# Designing a nanobody against a RelE/ParE family toxin

The target is a type II toxin-antitoxin system RelE/ParE family toxin from Pseudomonadota.

Target sequence: MGTAQSQKYLLELRRIIRLLADTPSLGKFRADIGLDILSFPYVSHVIYYVVHEQQLVVFGVLHKRMMPLNHLAEREVI

Starting nanobody, numbered sequentially: QVQLQESGGGLVQAGGSLRLSCAASGNTDETDLMGWYRQAPGKEREFVAAIYDDGSPTYADSVKGRFTISRDNAKNTVYLQMNSLKPEDTAVYYCASIQYLYWGQGTQVTVSS

A model of the two together, with the target as the first chain:
């Protein structure tokens, strides 16, 4: 029941991330969040990533109603 | 599920132009990011161009300056204007609802030298 639904979501998320790794420019640049940050909407969420040394680095997946600076800043506070 | 129907493919001489269309029907909530991929015989499917519902486009380097993607949201239709066509543009062109990984059946574009 819940396990099958979770497996479907993870498989689809992995396919989307592979698509973004192949074509990072599909996302929108988010200068409002930071330099070189990209976002890509996926269902009710938004994937946040950068390209670093020719690798796609996903650093957040937030619900589309969340304000990214509040949640991403909390994760990056050192 | 959205249904995607491509049209506008055909045979054209190098230097010529074609305009592809992709009409979306069914669940049009799945059309926020639409685009085109292409696949030539013996090659992997490759990205060509994409456009968000706000009109923001993205292009593969190989087609920048020659191809223009556009959309008419009232008609749920995406267009690919292909100018200055080259024999290496020969492929089956697939319309895609990219966020949902849905594909059309493809339309053949053949560019003769």
């Amino acid at each position: 029941m819940g396990t099958a639904q979770s497996q479907k979501y993870l498989l689809e998320l992995r396919r989307i991330i592979r698509l973004l790794a192949d074509t990072p420019s599909l996302g929108k640049f988010r200068a409002d969040i930071g330099l070189d940050i990209l976002s890509f909407p996926y269902v009710s969420h938004v994937i946040y990533y950068v390209v670093h040394e020719q690798q796609l680095v996903v650093f957040g997946v937030l619900h589309k109603r969340m304000m990214p600076l509040n949640h991403l800043a909390e994760r990056e506070v050192i | 599920q959205v249904q995607l129907q491509e049209s506008g493919g055909g045979l054209v001489q190098a230097g010529g132009s074609l305009r592809l269309s992709c009409a979306a029907s069914g669940n049009t909530d799945e059309t926020d990011l639409m685009g085109w991929y292409r696949q030539a015989p013996g090659k992997e499917r490759e990205f060509v161009a994409a456009i968000y519902d706000d009109g923001s486009p993205t292009y593969a380097d190989s087609v920048k300056g020659r191809f223009t993607i556009s959309r008419d949201n009232a008609k749920n239709t995406v267009y690919l204007q292909m100018n200055s066509l080259k024999p290496e543009d020969t492929a089956v062109y697939y319309c895609a609802s990219i966020q949902y990984l849905y594909w059309g059946q493809g339309t053949q574009v053949t560019v003769s030298s």

All structures and binding outcomes here are computed predictions, and experiments might show something different.

## The CDR2 and CDR3 loops

Trial 1. Binder Ser56 has no lasting target contact, and Ile98 rests against target Leu26. What happens with Ser56 to Gly plus Ile98 to Leu?

Result: Predicted binding is about unchanged, so the starting design remains the running best. Leu98 only grazes target Ile16, Leu19, Leu26 and Phe40. Binder Gln99 trades its contact with target Phe40 for a backbone hydrogen bond to Val43, so gains and losses may cancel.

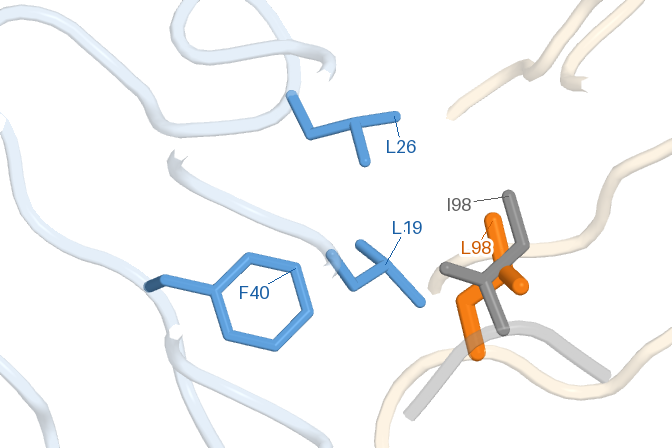
Ile98 to Leu, with the old side chain gray, the new one orange, and target Leu19, Leu26 and Phe40 blue. Here and below, any dashes link polar atoms that lie close in one sampled model; the text counts only contacts that most of the models share.

Trial 2. Binder Asp54 lightly touches target Lys28. How does Asp54 to Gln fare?

Result: It comes out behind in the prediction, with no reliable pose to inspect. Removing a negative charge near the lysine is a plausible cause.

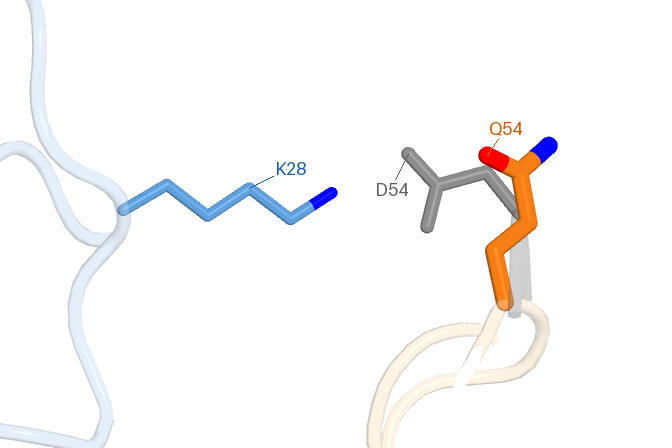
Asp54 to Gln beside target Lys28.

Trial 3. What does binder Ile98 to Leu do alone, at the contact with target Leu26?

Result: The prediction is about level, and Ile98 stays. Leucine again skims the same hydrophobic patch, and binder Gln99 loses target Phe40. The patch seems to accept either isomer.

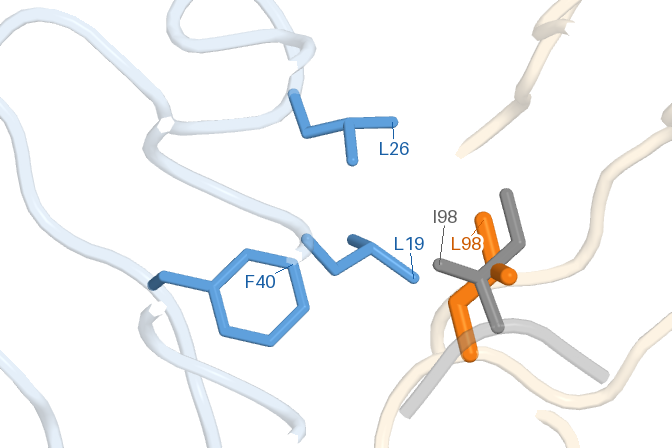
Ile98 to Leu near target Leu19, Leu26 and Phe40.

Trial 4. Binder Gln99 lies against target Phe40 and hydrogen-bonds to the Pro41 backbone. What follows from Gln99 to Leu?

Result: The variant is predicted to bind more weakly, and its placement is uncertain. Leucine's side chain cannot make that hydrogen bond, and its shape may fit poorly.

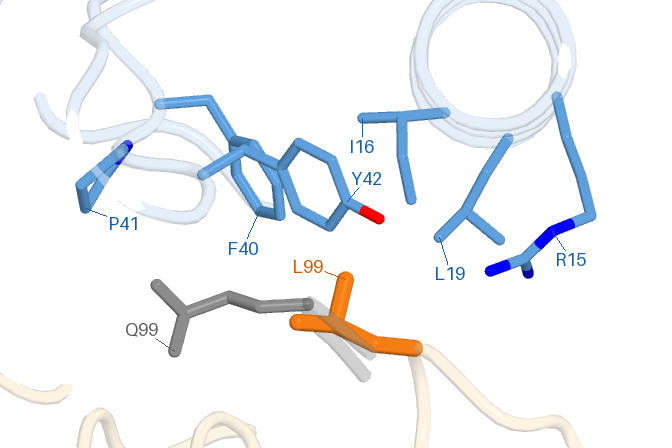
Gln99 to Leu among target residues including Phe40, Pro41 and Tyr42.

## Around target Pro41 and Lys28

Trial 5. Binder Asp32, in CDR1, makes no consistent target contact. Does Asp32 to Glu matter?

Result: It comes out ahead in the prediction, and Glu32 joins the running best. Its faint contact with target Pro41 hardly explains the gain, though the longer side chain may bring its charge nearer the target.

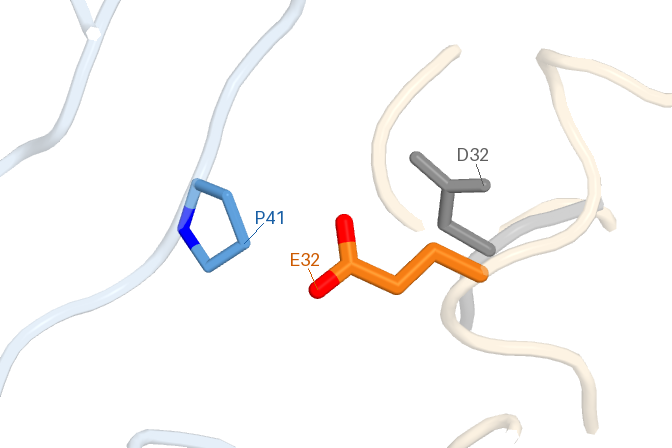
Asp32 to Glu beside target Pro41.

Trial 6. Binder Tyr52 hydrogen-bonds to the backbone of target Leu26 and leans on Lys28, while binder Tyr100 brushes target Val43. What comes of Tyr52 to Gly with Tyr100 to Trp?

Result: The pair falls far behind in the prediction and yields no dependable pose. Glycine removes the ring and hydroxyl, a likely cost, but this trial cannot separate the substitutions.

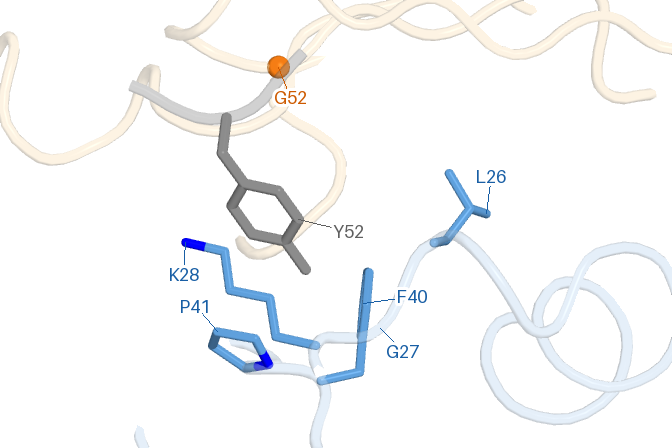
Tyr52 to Gly with target Leu26, Gly27, Lys28, Phe40 and Pro41.

Trial 7. In CDR1, binder Leu33 sits against target Phe40. How does Leu33 to Arg compare?

Result: It is predicted to bind far more weakly. Arg33 contacts target Lys28, Phe40 and Pro41, placing its positive charge near the lysine's. Binder Tyr52 gains contacts with target Ser25 and Leu26, but binder Gln99 loses its hydrogen bond to target Pro41. Repulsion probably outweighs the added packing.

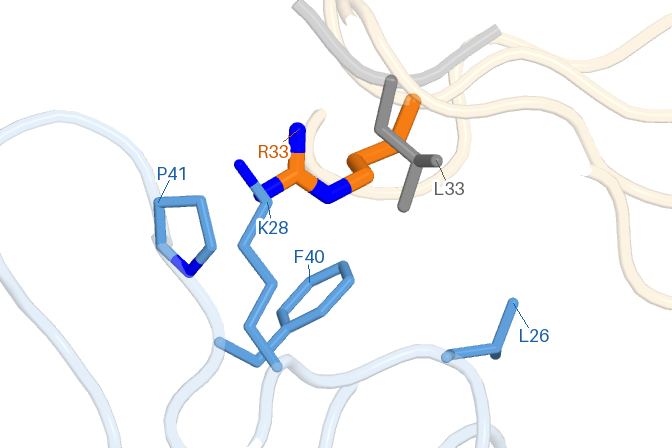
Leu33 to Arg near target Leu26, Lys28, Phe40 and Pro41.

Trial 8. What about binder Tyr52 to Arg, where tyrosine meets target Lys28 and the Leu26 backbone?

Result: This comes out far behind in the prediction. No trustworthy pose emerges, but losing the ring and adding a positive charge near target Lys28 could both hurt.

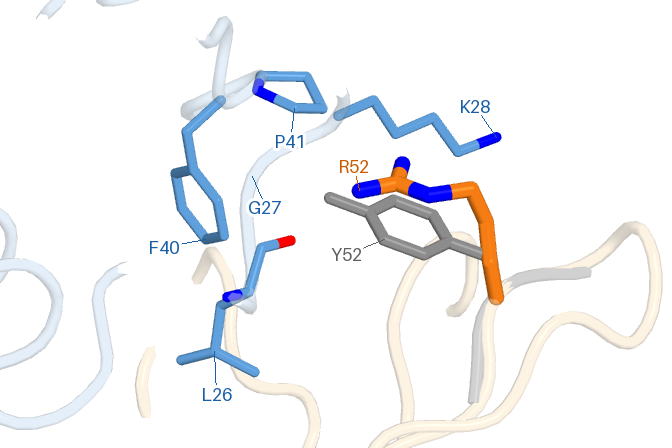
Tyr52 to Arg, laid onto the earlier design's pose, with target residues including Leu26 and Lys28.

Trial 9. Binder Ser56 lacks a stable contact, while Gln99 meets target Phe40 and the Pro41 backbone. What do Ser56 to Asp and Gln99 to Asp do together?

Result: The design is predicted to bind more tightly, and both substitutions enter the running best. Asp56 forms a salt bridge with target Lys28. Asp99 rests on target Pro41 and makes a backbone-to-backbone hydrogen bond with Val43. Binder Glu32 and Tyr52 also settle against target Pro41, and Glu32 gains a salt bridge to target Lys64. Better charge pairing probably helps, though neither substitution can be credited alone.

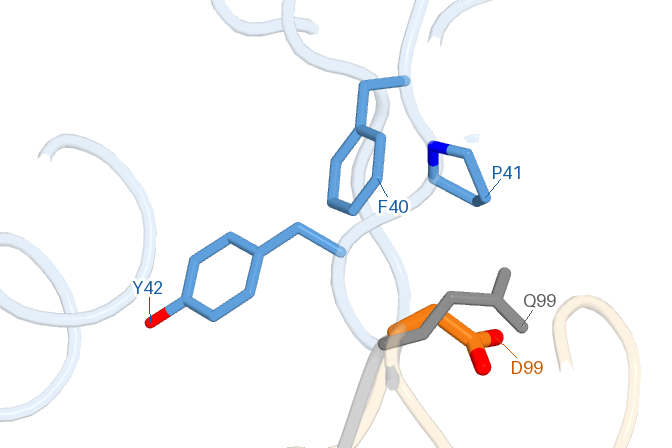
Gln99 to Asp beside target Phe40, Pro41 and Tyr42.

Trial 10. Binder Tyr52 now touches target Pro41 as well as Lys28 and the Leu26 backbone. What is the effect of Tyr52 to Ser?

Result: Predicted binding is far weaker, and the pose is unresolved. Serine keeps a hydroxyl but presumably lacks the reach and packing surface of the ring.

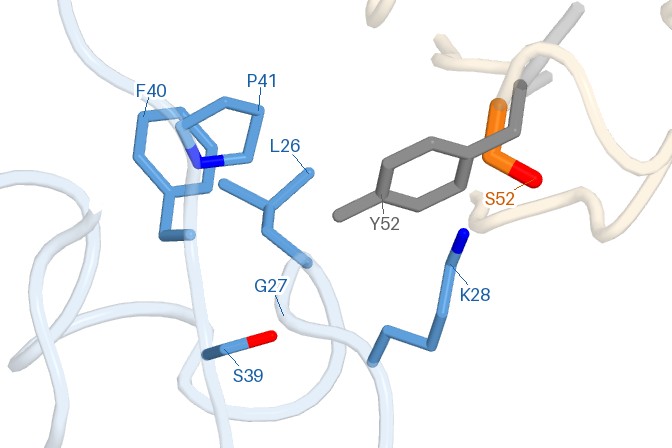
Tyr52 to Ser facing target residues including Leu26, Lys28 and Pro41.

Trial 11. Binder Glu32 contacts target Pro41 and pairs with Lys64. How does Glu32 to Ile fare?

Result: The substitution comes out behind in the prediction. Ile32 only brushes target Pro41 and cannot form the salt bridge, suggesting that the acid contributes.

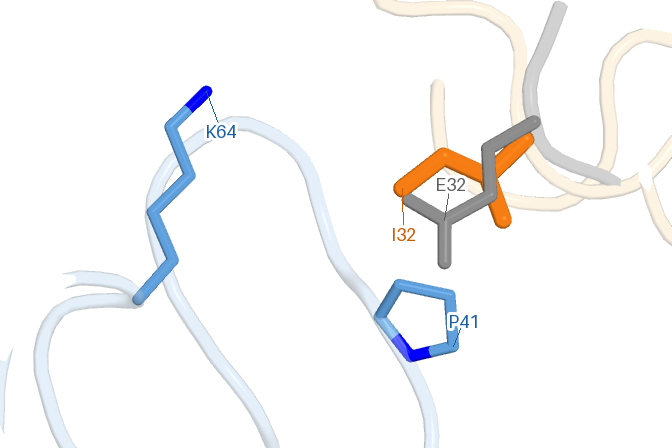
Glu32 to Ile with target Pro41 and Lys64.

Trial 12. Binder Leu33 still lies against target Phe40. What does Leu33 to Val do?

Result: Tighter binding is predicted, and Val33 is carried into the running best. It contacts both Phe40 and Pro41 of the target. Binder Tyr52 and Ile98 also reach target Phe40, although Ile98 loses target Leu19. The smaller side chain may let its neighbors close in.

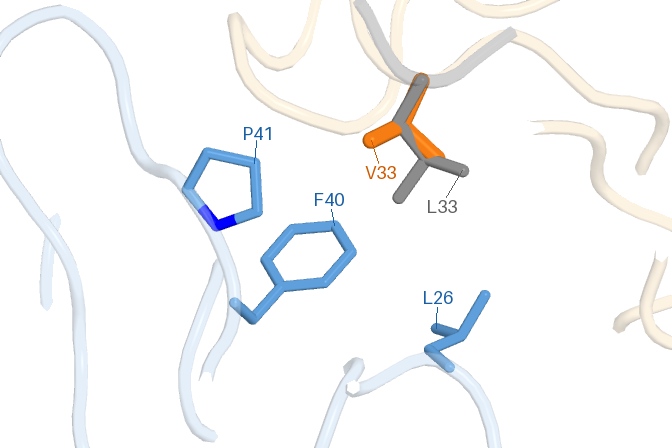
Leu33 to Val near target Leu26, Phe40 and Pro41.

## CDR3 and the target's helix and strand

Trial 13. Binder Asp99 touches target Pro41 and shares a backbone hydrogen bond with Val43. What happens with Asp99 to Leu?

Result: It lands far behind in the prediction. Leu99 contacts target Ile16 and Phe40, and its backbone hydrogen-bonds to Arg15. Binder Thr58 gains target Leu26, but binder Glu32 and Val33 lose target Pro41, and binder Tyr37 loses target Leu19. Leucine may draw the loop toward the helix and unsettle the wider interface.

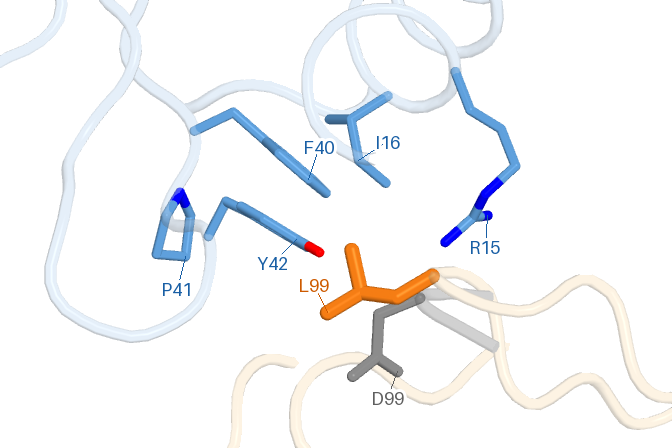
Asp99 to Leu, with the old binder laid onto the new pose, near target residues including Arg15, Ile16 and Phe40.

Trial 14. Binder Asp99 meets target Pro41 and Val43, and binder Leu101 nestles against target Ile16, Leu19 and Tyr42. What follows from Asp99 to Pro plus Leu101 to Phe?

Result: The pair is predicted to bind far more weakly. Pro99 contacts target Phe40 and Tyr42, while Phe101 lies on target Arg15 and Leu19. Binder Tyr37 again loses target Leu19. Either a stiffer loop or a bulkier side chain could be responsible.

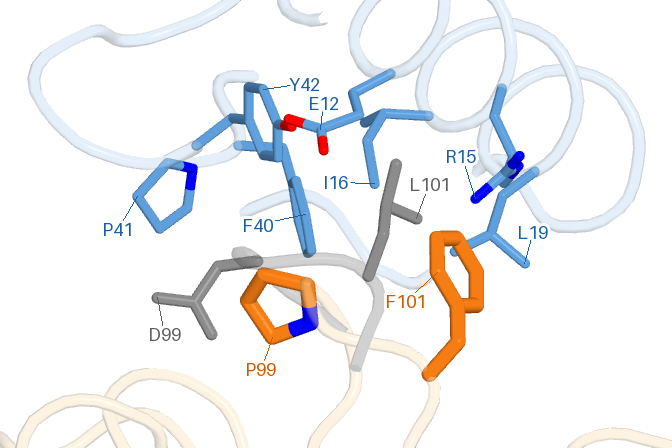
Asp99 to Pro and Leu101 to Phe among target residues including Arg15, Leu19, Phe40 and Tyr42.

## Around target Leu26 and Phe40

Trial 15. Binder Tyr52 hydrogen-bonds to the target's Leu26 backbone and covers Lys28, Phe40 and Pro41. How does Tyr52 to Met compare?

Result: Methionine comes out behind in the prediction. It keeps only the contact with target Lys28, suggesting that a flexible hydrophobic chain cannot replace the ring and hydroxyl.

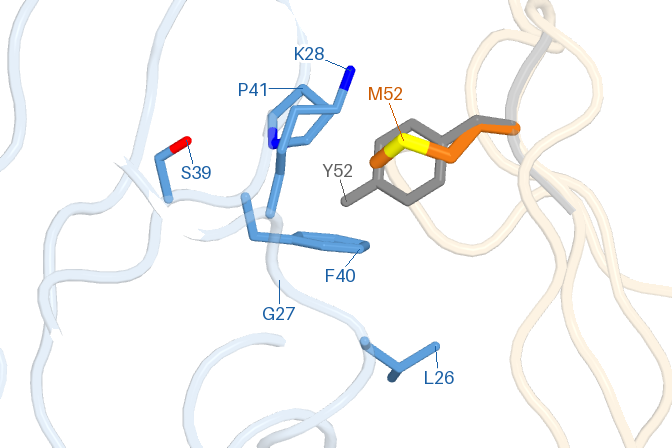
Tyr52 to Met with target residues including Leu26, Lys28, Phe40 and Pro41.

Trial 16. Binder Ala50 grazes target Leu26, and binder Asp54 now forms a salt bridge with target Lys28. What comes of Ala50 to Gln with Asp54 to Tyr?

Result: Weaker binding is predicted. Gln50 presses against target Leu26 and hydrogen-bonds to its backbone, but Tyr54 scarcely reaches target Lys28, and binder Tyr52 loses that lysine. The lost salt bridge may outweigh the new bond, though the two effects are not separated.

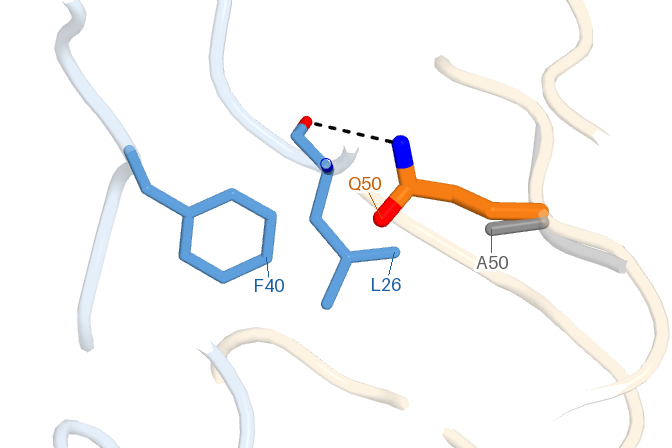
Ala50 to Gln near target Leu26 and Phe40.

Trial 17. What does binder Asp99 to Pro do alone, where aspartate meets target Pro41 and Val43?

Result: The prediction is roughly even, so the running best keeps Asp99. Pro99 rests on target Phe40 and Pro41, perhaps offsetting the lost Val43 hydrogen bond, while binder Tyr52 loses target Pro41. This points to Phe101, alone or combined with proline, as the problem in trial 14.

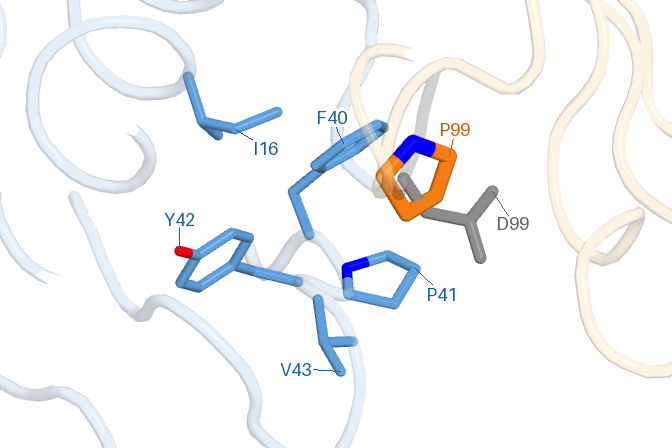
Asp99 to Pro with target Ile16, Phe40, Pro41, Tyr42 and Val43.

## The whole interface

The overall best design comes from trial 12 and is far ahead of the start in the prediction, with a confidently modelled interface. It carries Asp32 to Glu, Leu33 to Val, Ser56 to Asp and Gln99 to Asp.

Final sequence: QVQLQESGGGLVQAGGSLRLSCAASGNTDETEVMGWYRQAPGKEREFVAAIYDDGDPTYADSVKGRFTISRDNAKNTVYLQMNSLKPEDTAVYYCASIDYLYWGQGTQVTVSS

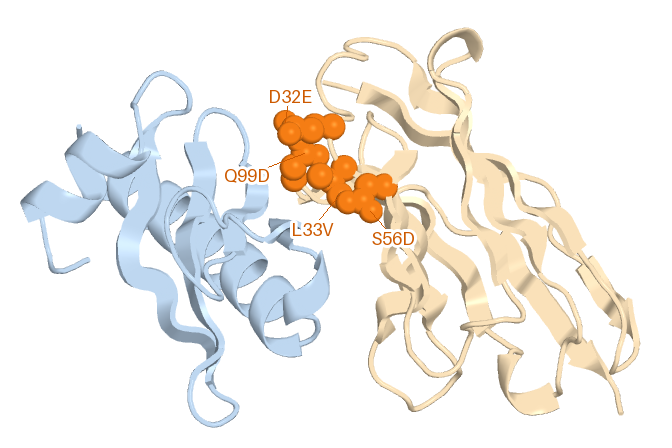
The final complex, with the target pale blue, the binder pale orange and side chains that differ from the start as orange spheres.

The predictions favor a binder that fits closely around target Phe40 and Pro41 and offers acids to the nearby lysines. Binder Glu32 pairs with target Lys64, while binder Asp54 pairs with target Lys28, which binder Asp56 also touches. Binder position 52 favors tyrosine over every replacement tried, and position 33 favors a compact hydrophobic valine.

Binder Tyr37, Phe47 and Leu101 cover the target's Ile16, Leu19 and Leu26. Binder position 98 accepts isoleucine or leucine in the starting design. Position 99 accepts aspartate or proline, so compact shape may matter more there than charge.

The predictions argue against placing positive charge near target Lys28, removing the binder's acids at 32 or 54, putting leucine at 99 and, less certainly, putting phenylalanine at 101.